A tryptophan on a target helix, accompanied by a nearby tyrosine, marked this site on TsaE, a tRNA threonylcarbamoyladenosine biosynthesis protein from a Bdellovibrionales bacterium. Leucines, loop prolines and several acidic side chains lay around the pair. The binder was a 71-residue helical minibinder. All complex structures and effects on binding described here were computed, not measured.

Target sequence: MSGPKIIENLDQYREWVQQVLVPSLSDREVLLLTGPVGVGKTQLVRYLVEALGAHEACSPSFAIHNCYEVIDRRIDHVDLYRLEDEQDLESTGFWDFFLEPRGLIIIEWAERLDSDYLPPGWTLRQVDLAFIDEGQESQRRSVNLLELRPRSN

Starting binder: PSEERERKFRMAIRVLRNHVKLFKIAREEGDYEEAAQTLESLIRILRRAMKAAGSPEDIREIMEVLRELAQ

Here is the predicted structure of the unmutated complex.
Amino acid sequence: MSGPKIIENLDQYREWVQQVLVPSLSDREVLLLTGPVGVGKTQLVRYLVEALGAHEACSPSFAIHNCYEVIDRRIDHVDLYRLEDEQDLESTGFWDFFLEPRGLIIIEWAERLDSDYLPPGWTLRQVDLAFIDEGQESQRRSVNLLELRPRSN
Amino acid sequence: PSEERERKFRMAIRVLRNHVKLFKIAREEGDYEEAAQTLESLIRILRRAMKAAGSPEDIREIMEVLRELAQ
Repeated sequence: MSGPKIIENLDQYREWVQQVLVPSLSDREVLLLTGPVGVGKTQLVRYLVEALGAHEACSPSFAIHNCYEVIDRRIDHVDLYRLEDEQDLESTGFWDFFLEPRGLIIIEWAERLDSDYLPPGWTLRQVDLAFIDEGQESQRRSVNLLELRPRSN
Repeated sequence: PSEERERKFRMAIRVLRNHVKLFKIAREEGDYEEAAQTLESLIRILRRAMKAAGSPEDIREIMEVLRELAQ
């Protein structure tokens, strides 16, 4: 089952999120989104929030953090692309996300964070997105879902 | 140099304090397997904090975290 999935269009992307990504989420999950600018990382988050039926839950920082709620968990989306220093990360309450008994933490541009700092007890997976077609990259993408660290149980 | 080292220390200390909170929650809930795993992670972060420490103030801060862990 290894190997990336080819996404031909937005409808297939939405379907992959609904049929593959969402059913495989653990109750304490960190998703690391990687890939070049414009590849669709933020669109993935939109489809994920939609598929989970989540609603925005007051986001005080539009620069790097959005949060959502669904009945049984919080969803915290952090975009590290514009992170200038670690103090900005702390101001979002980032480390407090990990105190929740259930949750989904989605991190864009995760290569800017040392993943060794992420607490155990959370499943750590990577969604890697890449352009496939030279000159036509706006349509086709590959998406690869990788388990980086299983939950401690 | 020293600015980069201080930045690394600040981050490691923040992570360390977070792990102390997580350890205490796991211990209070009786999840001793998670508590032990959190301690293992905490030891790795402690080593990073110690490597980055460059002042008496940094050492005192590490000692404060260790005291909190013991409570």

At the start, the binder's first helix laid Met11 and Val15 against the target's Trp95 and Tyr117, while its second helix reached Tyr117 and Pro120. Binder Arg7, Arg14 and Arg48 formed salt bridges with the surrounding acids. Each variant was built on and compared with the template, meaning the best design up to that point. Replacements always refer to the binder.

His19Glu ranked worse. The histidine, on the first helix, had rested against target Pro119, and the variant could not be placed reliably on the target. A carboxylate is costly to shield from water and probably made a poor neighbor for the nonpolar proline ring.

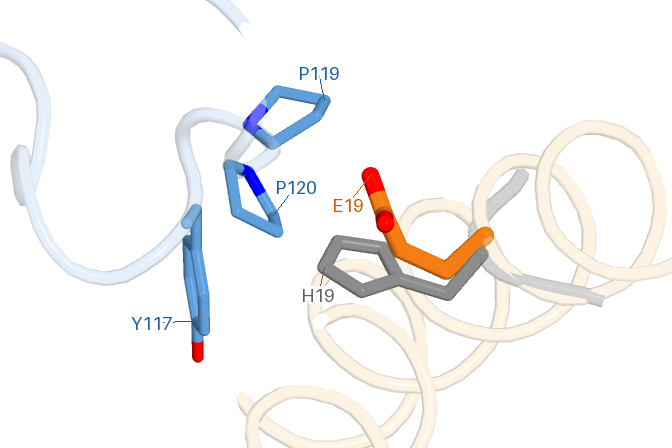
His19Glu, laid onto the earlier design's pose, near target Tyr117, Pro119 and Pro120, with the old side chain gray, the new one orange and target residues blue. Here and below, any dashes link polar atoms that lie close in one sampled model; only those that persist from model to model count as bonds in the text.

With Arg7Met + Ser41Asp, the modelled interaction got weaker, and the binding position became uncertain. Methionine could not keep the salt bridge from Arg7 to target Glu86, and aspartate introduced a charge where Ser41, on the second helix, had touched target Pro120. Either could have been responsible.

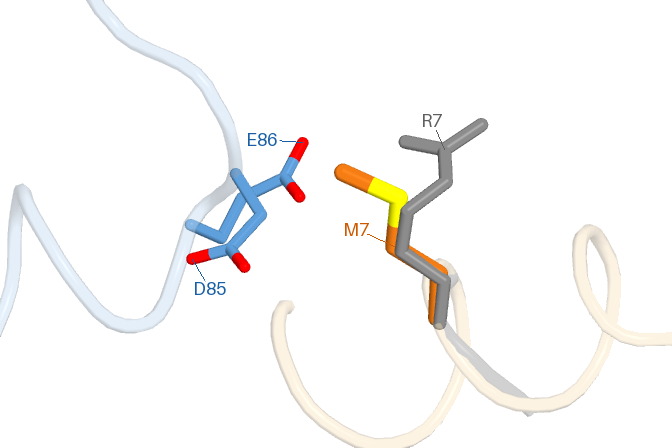
Arg7Met, laid onto the earlier design's pose, beside target Asp85 and Glu86.

Met11Phe + Gln37Glu also ranked worse, with no dependable model of the complex. Met11 had fitted against target Trp95 and Tyr117, and Gln37 had hydrogen-bonded to target Ser152. A rigid ring may have fitted less easily than flexible methionine, although this pair alone could not establish that.

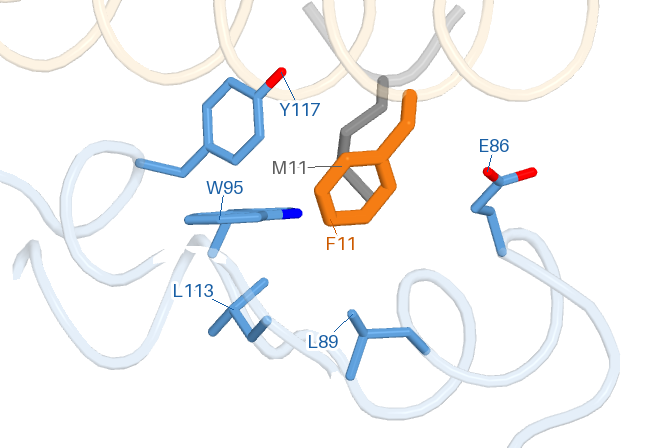
Met11Phe among target Glu86, Leu89, Trp95, Leu113 and Tyr117.

Leu22Asn weakened the modelled interaction and left the binder without a well-defined placement. The leucine had covered target Leu99 and Pro119, a hydrophobic surface that presumably offered little to a shorter, polar amide.

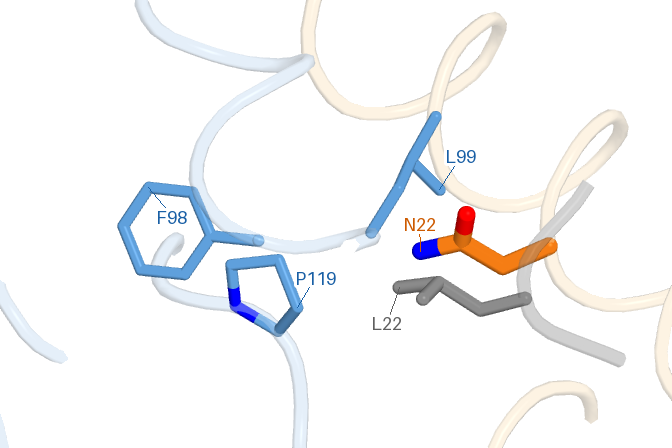
Leu22Asn near target Phe98, Leu99 and Pro119.

Gln37Glu on its own left the ranking about level. Glutamate kept the hydrogen bond to target Ser152, though it no longer lay as closely against that residue. This tolerance pointed to Met11Phe as the likelier cause of the earlier pair's decline.

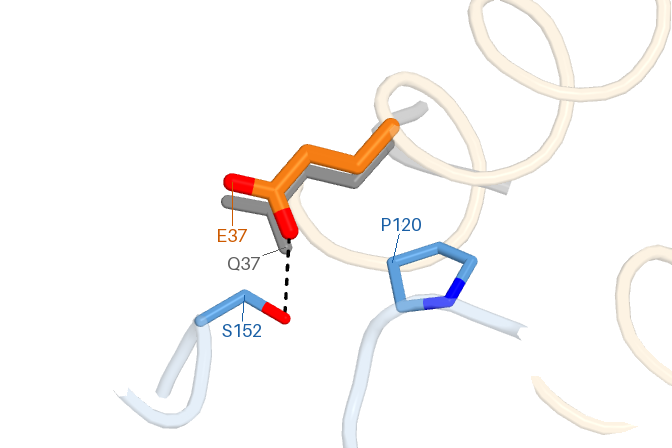
Gln37Glu with target Pro120 and Ser152.

Glu34Tyr made little difference to the ranking. On the second helix, a salt bridge to target Arg28 gave way to a tyrosine that leaned on target Pro120 and hydrogen-bonded to its backbone. Binder Gln37 also lost its bond to Ser152, so gains and losses may have cancelled. The starting design remained the template.

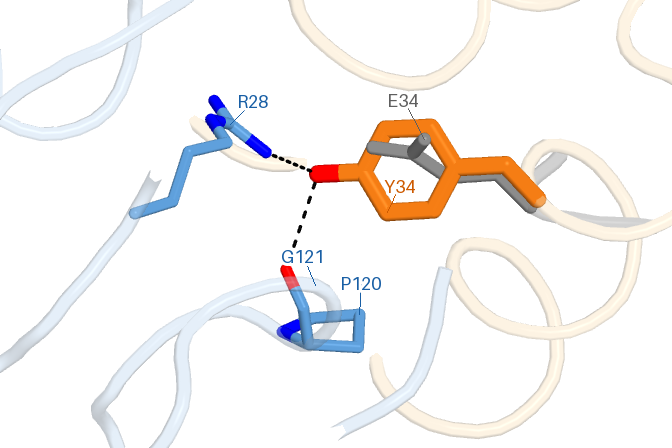
Glu34Tyr with target Arg28, Pro120 and Gly121.

Ile45Leu ranked better and became the template. Both side chains met target Tyr117 from the second helix, but leucine branches farther from the backbone and generally suits helices better, which may have eased the fit. Binder Arg44 also gained a salt bridge to target Asp116, while Arg7 drew less close to target Glu86.

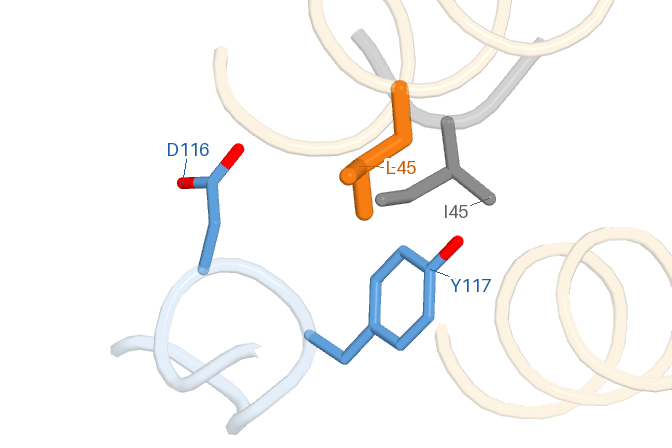
Ile45Leu beside target Asp116 and Tyr117.

For Met11Ala + Asp31Gln, the modelled interaction was weaker. Methionine had spanned target Glu86, Trp95 and Tyr117, whereas alanine only grazed Glu86. In the binder's loop, residue 31 lost its hydrogen bond to target Asn153 and found no lasting partner. Uncovering the aromatic pair was a plausible cause, but the two effects were not separated.

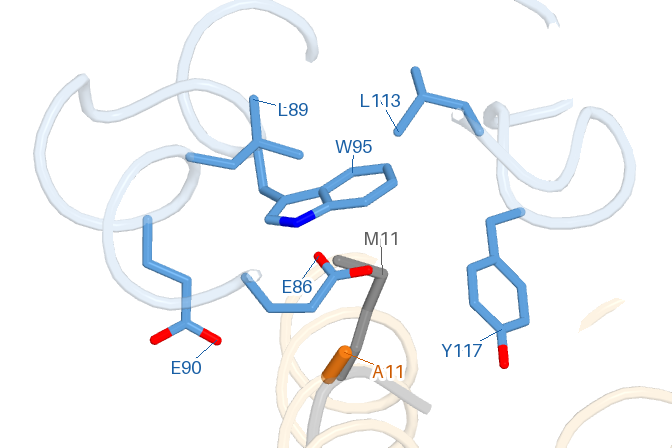
Met11Ala with target Glu86, Leu89, Glu90, Trp95, Leu113 and Tyr117.

Asp31Arg + Glu34Lys ranked far worse, and no trustworthy binding arrangement emerged. Both acids had hydrogen-bonded to target Asn153, and Glu34 had paired with target Arg28. Reversing both charges may have turned attraction to that arginine into repulsion.

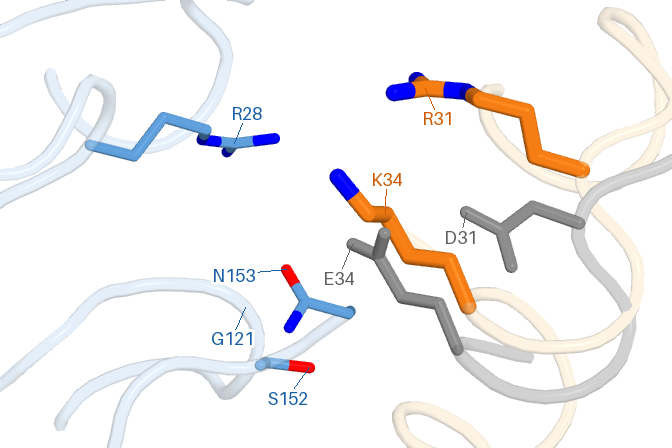
Glu34Lys and Asp31Arg near target Arg28, Gly121, Ser152 and Asn153.

Gln37Phe lowered the ranking. The ring still touched target Ser152 but could not reproduce glutamine's hydrogen bonds to it. Binder Glu34 lost its salt bridge to target Arg28, and a new contact between binder Arg44 and target Asp116 apparently did not compensate. Since glutamate had been tolerated, this position seemed to prefer a polar group.

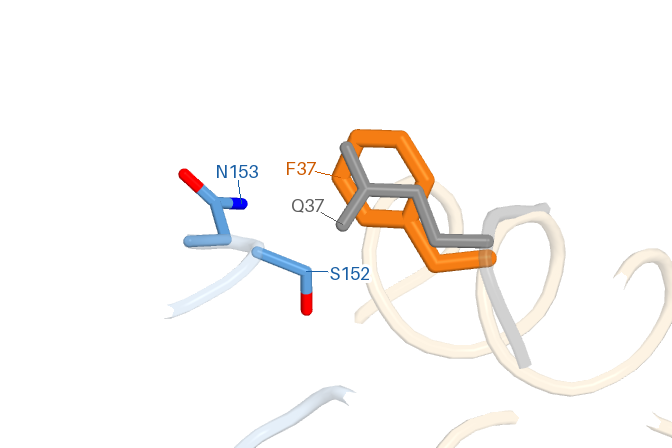
Gln37Phe beside target Ser152 and Asn153.

Asn18Leu made the modelled interaction far stronger and was carried forward in the template. Asparagine, on the first helix, had touched target Trp95 and hydrogen-bonded to its backbone. Leucine gave up that bond but nestled among target Trp95, Phe98, Leu99 and Pro119. Binder Arg14 also settled against Trp95 and gained a salt bridge to target Asp96. Filling this hydrophobic patch was probably worth much more than the hydrogen bond.

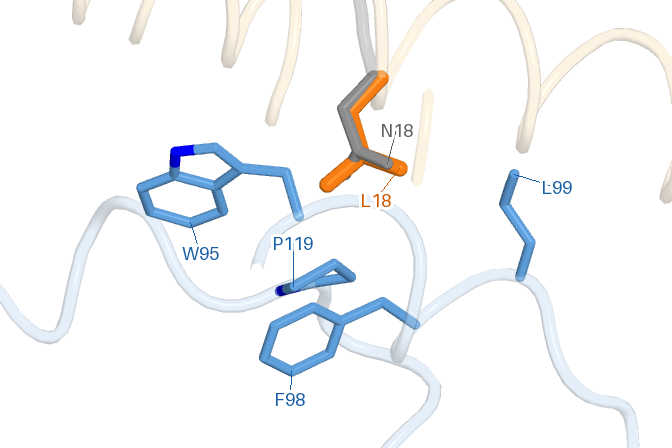
Asn18Leu among target Trp95, Phe98, Leu99 and Pro119.

Glu34Gln ranked about the same as the new template. The neutral amide lost the salt bridge to target Arg28 and only brushed Pro120, Gly121 and Ser152. Binder Leu45 gained contact with target Asp116, while Gln37 eased away from Ser152. As with tyrosine here, the salt bridge appeared dispensable.

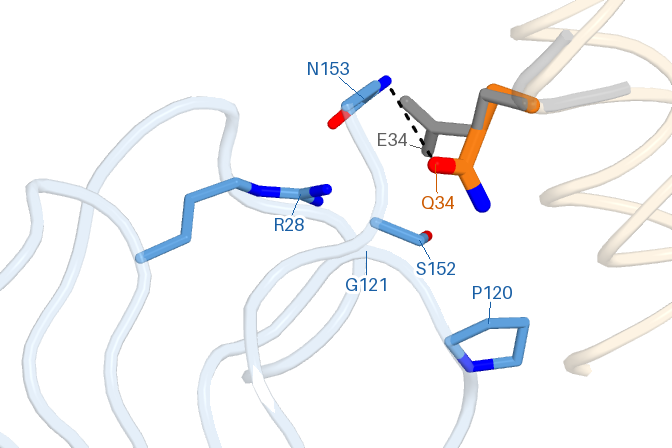
Glu34Gln with target Arg28, Pro120, Gly121, Ser152 and Asn153.

Lys21Glu + Glu34Leu ranked better, and both replacements entered the template. Residue 21, on the first helix, lay against target Leu99 before and after, while Leu34 exchanged the Arg28 salt bridge for nonpolar contact with target Pro120. Binder Met11 gained contact with target Glu86, but Gln37 let go of Ser152 and Arg44 lost its bridge to target Asp116. Covering the proline may have helped, though tyrosine had done so without benefit and neither replacement was tested alone.

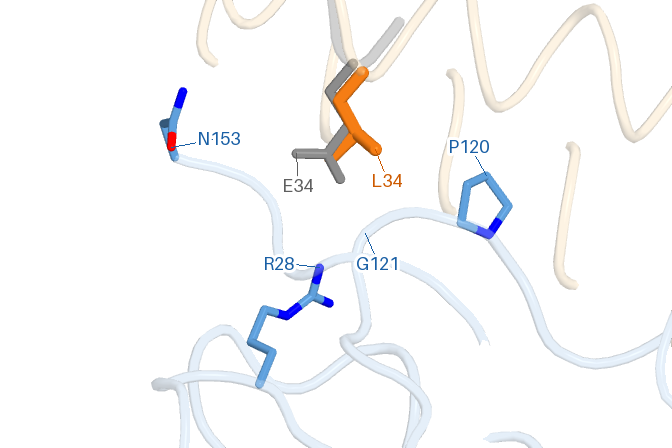
Glu34Leu with target Arg28, Pro120, Gly121 and Asn153.

With Leu45Phe, the modelled interaction became far weaker. Phenylalanine still met target Tyr117 but lost leucine's contact with Asp116, and binder Glu21 parted from target Leu99. The ring may have been too bulky for a spot that took isoleucine and preferred leucine, shifting the binder as a whole.

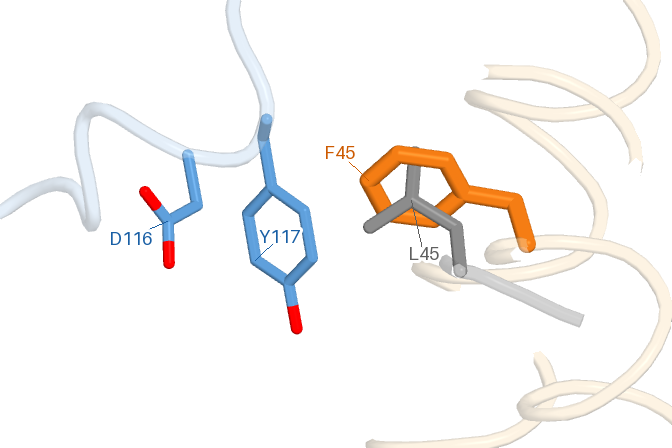
Leu45Phe beside target Asp116 and Tyr117.

Ala12Asn ranked worse. Alanine, on the first helix, had scarcely reached target Tyr117, whereas asparagine pressed against it and formed a hydrogen bond. Binder Gln37 also regained its bond to target Ser152. These added contacts did not explain the decline, although asparagine's poor helix propensity might have contributed.

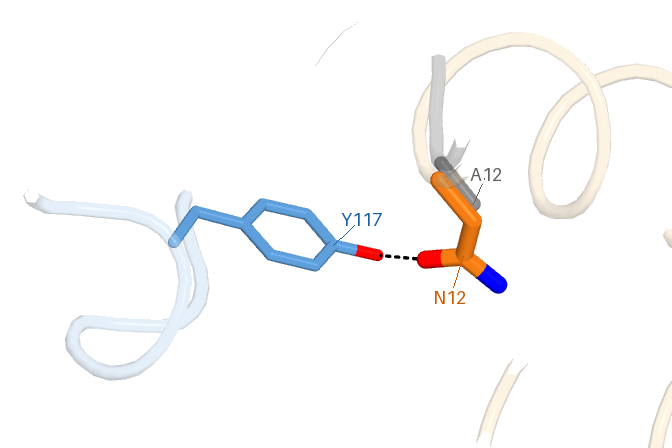
Ala12Asn next to target Tyr117.

His19Phe gave a weaker modelled interaction. The new ring kept histidine's contact with target Pro119 and also reached Tyr117, but neighboring binder Leu18 lost touch with Pro119. The larger side chain may have disturbed that leucine's fit. Neither a charge nor a more hydrophobic ring had improved on histidine.

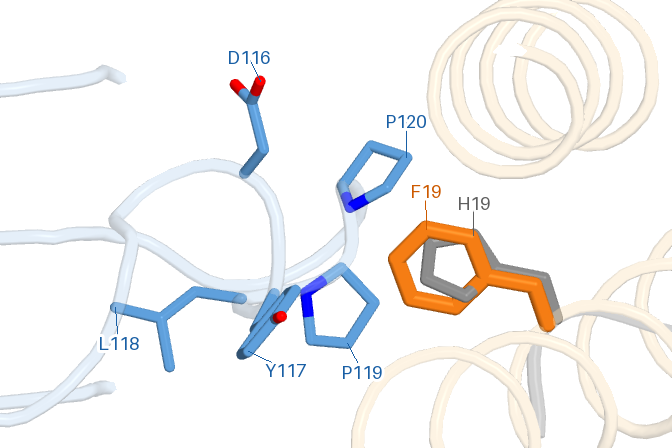
His19Phe with target Asp116, Tyr117, Leu118, Pro119 and Pro120.

Arg7Tyr left the ranking essentially unchanged. Tyrosine lay along target Asp85 and Glu86 in place of the salt bridge to Glu86, and binder Met11 lost its contact with that glutamate. A broad ring could apparently stand in for the charge at this edge of the site.

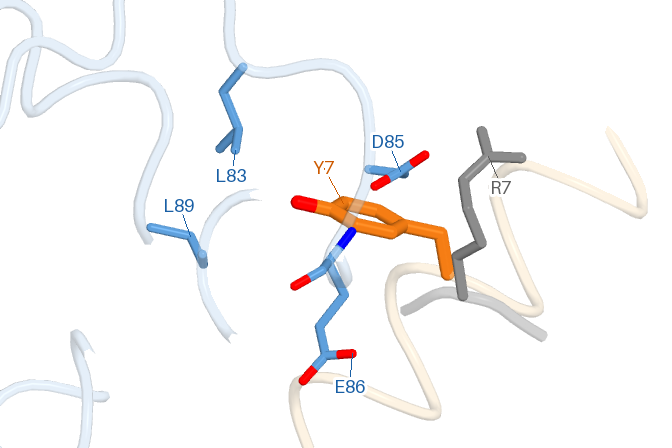
Arg7Tyr with target Leu83, Asp85, Glu86 and Leu89.

Ala52Lys ranked level with the template. Alanine, on the second helix, had made no consistent contact, while lysine reached far enough to hydrogen-bond to target Tyr117. Binder Gln37 recovered its bond to target Ser152 as well. Such bonds may have added little because water competes for the same groups.

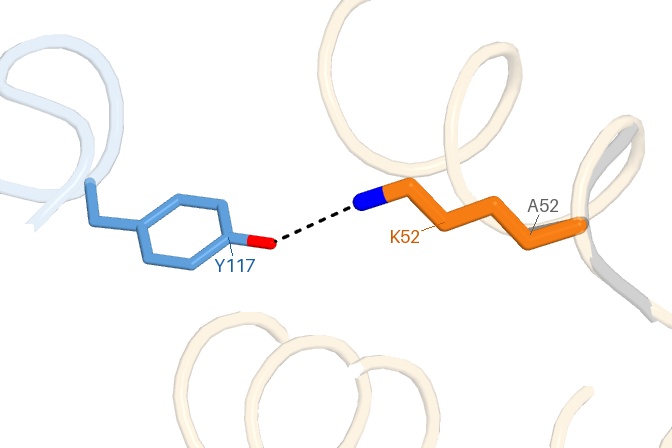
Ala52Lys near target Tyr117.

The best design overall carried Asn18Leu + Lys21Glu + Glu34Leu + Ile45Leu. It ranked far better than the start, and its interface was predicted with confidence.

Final binder: PSEERERKFRMAIRVLRLHVELFKIAREEGDYELAAQTLESLIRLLRRAMKAAGSPEDIREIMEVLRELAQ

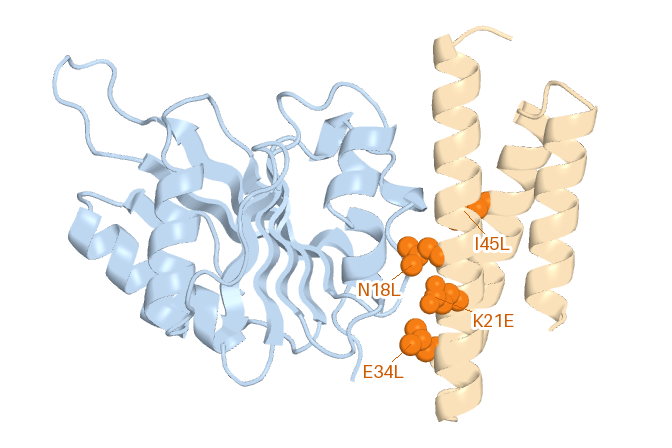
The whole final complex, with the target pale blue, the binder pale orange and side chains that differ from the start as orange spheres.

The predictions favored a binder that covered the target's hydrophobic surface with medium-sized aliphatic side chains. On the first helix, this meant leucine at 18 among target Trp95, Phe98, Leu99 and Pro119, leucine at 22 over Leu99 and Pro119, and Met11 and Val15 against Trp95 and Tyr117. Histidine remained the preferred residue at 19. On the second helix, leucine at 45 best suited target Tyr117.

Around this core, binder Arg14 paired with target Glu90 and Asp96, and Arg48 with Asp114 and Asp116, though neither arginine was varied. Positions 7 and 34 were more permissive, and Leu34 and Glu21 were supported only as a pair. The predictions argued against phenylalanine at 19, 37, 45 and probably 11, against glutamate at 19 or asparagine at 12 and 22, and against positive charges at 31 and 34 together. They rewarded a close nonpolar fit more than additional hydrogen bonds.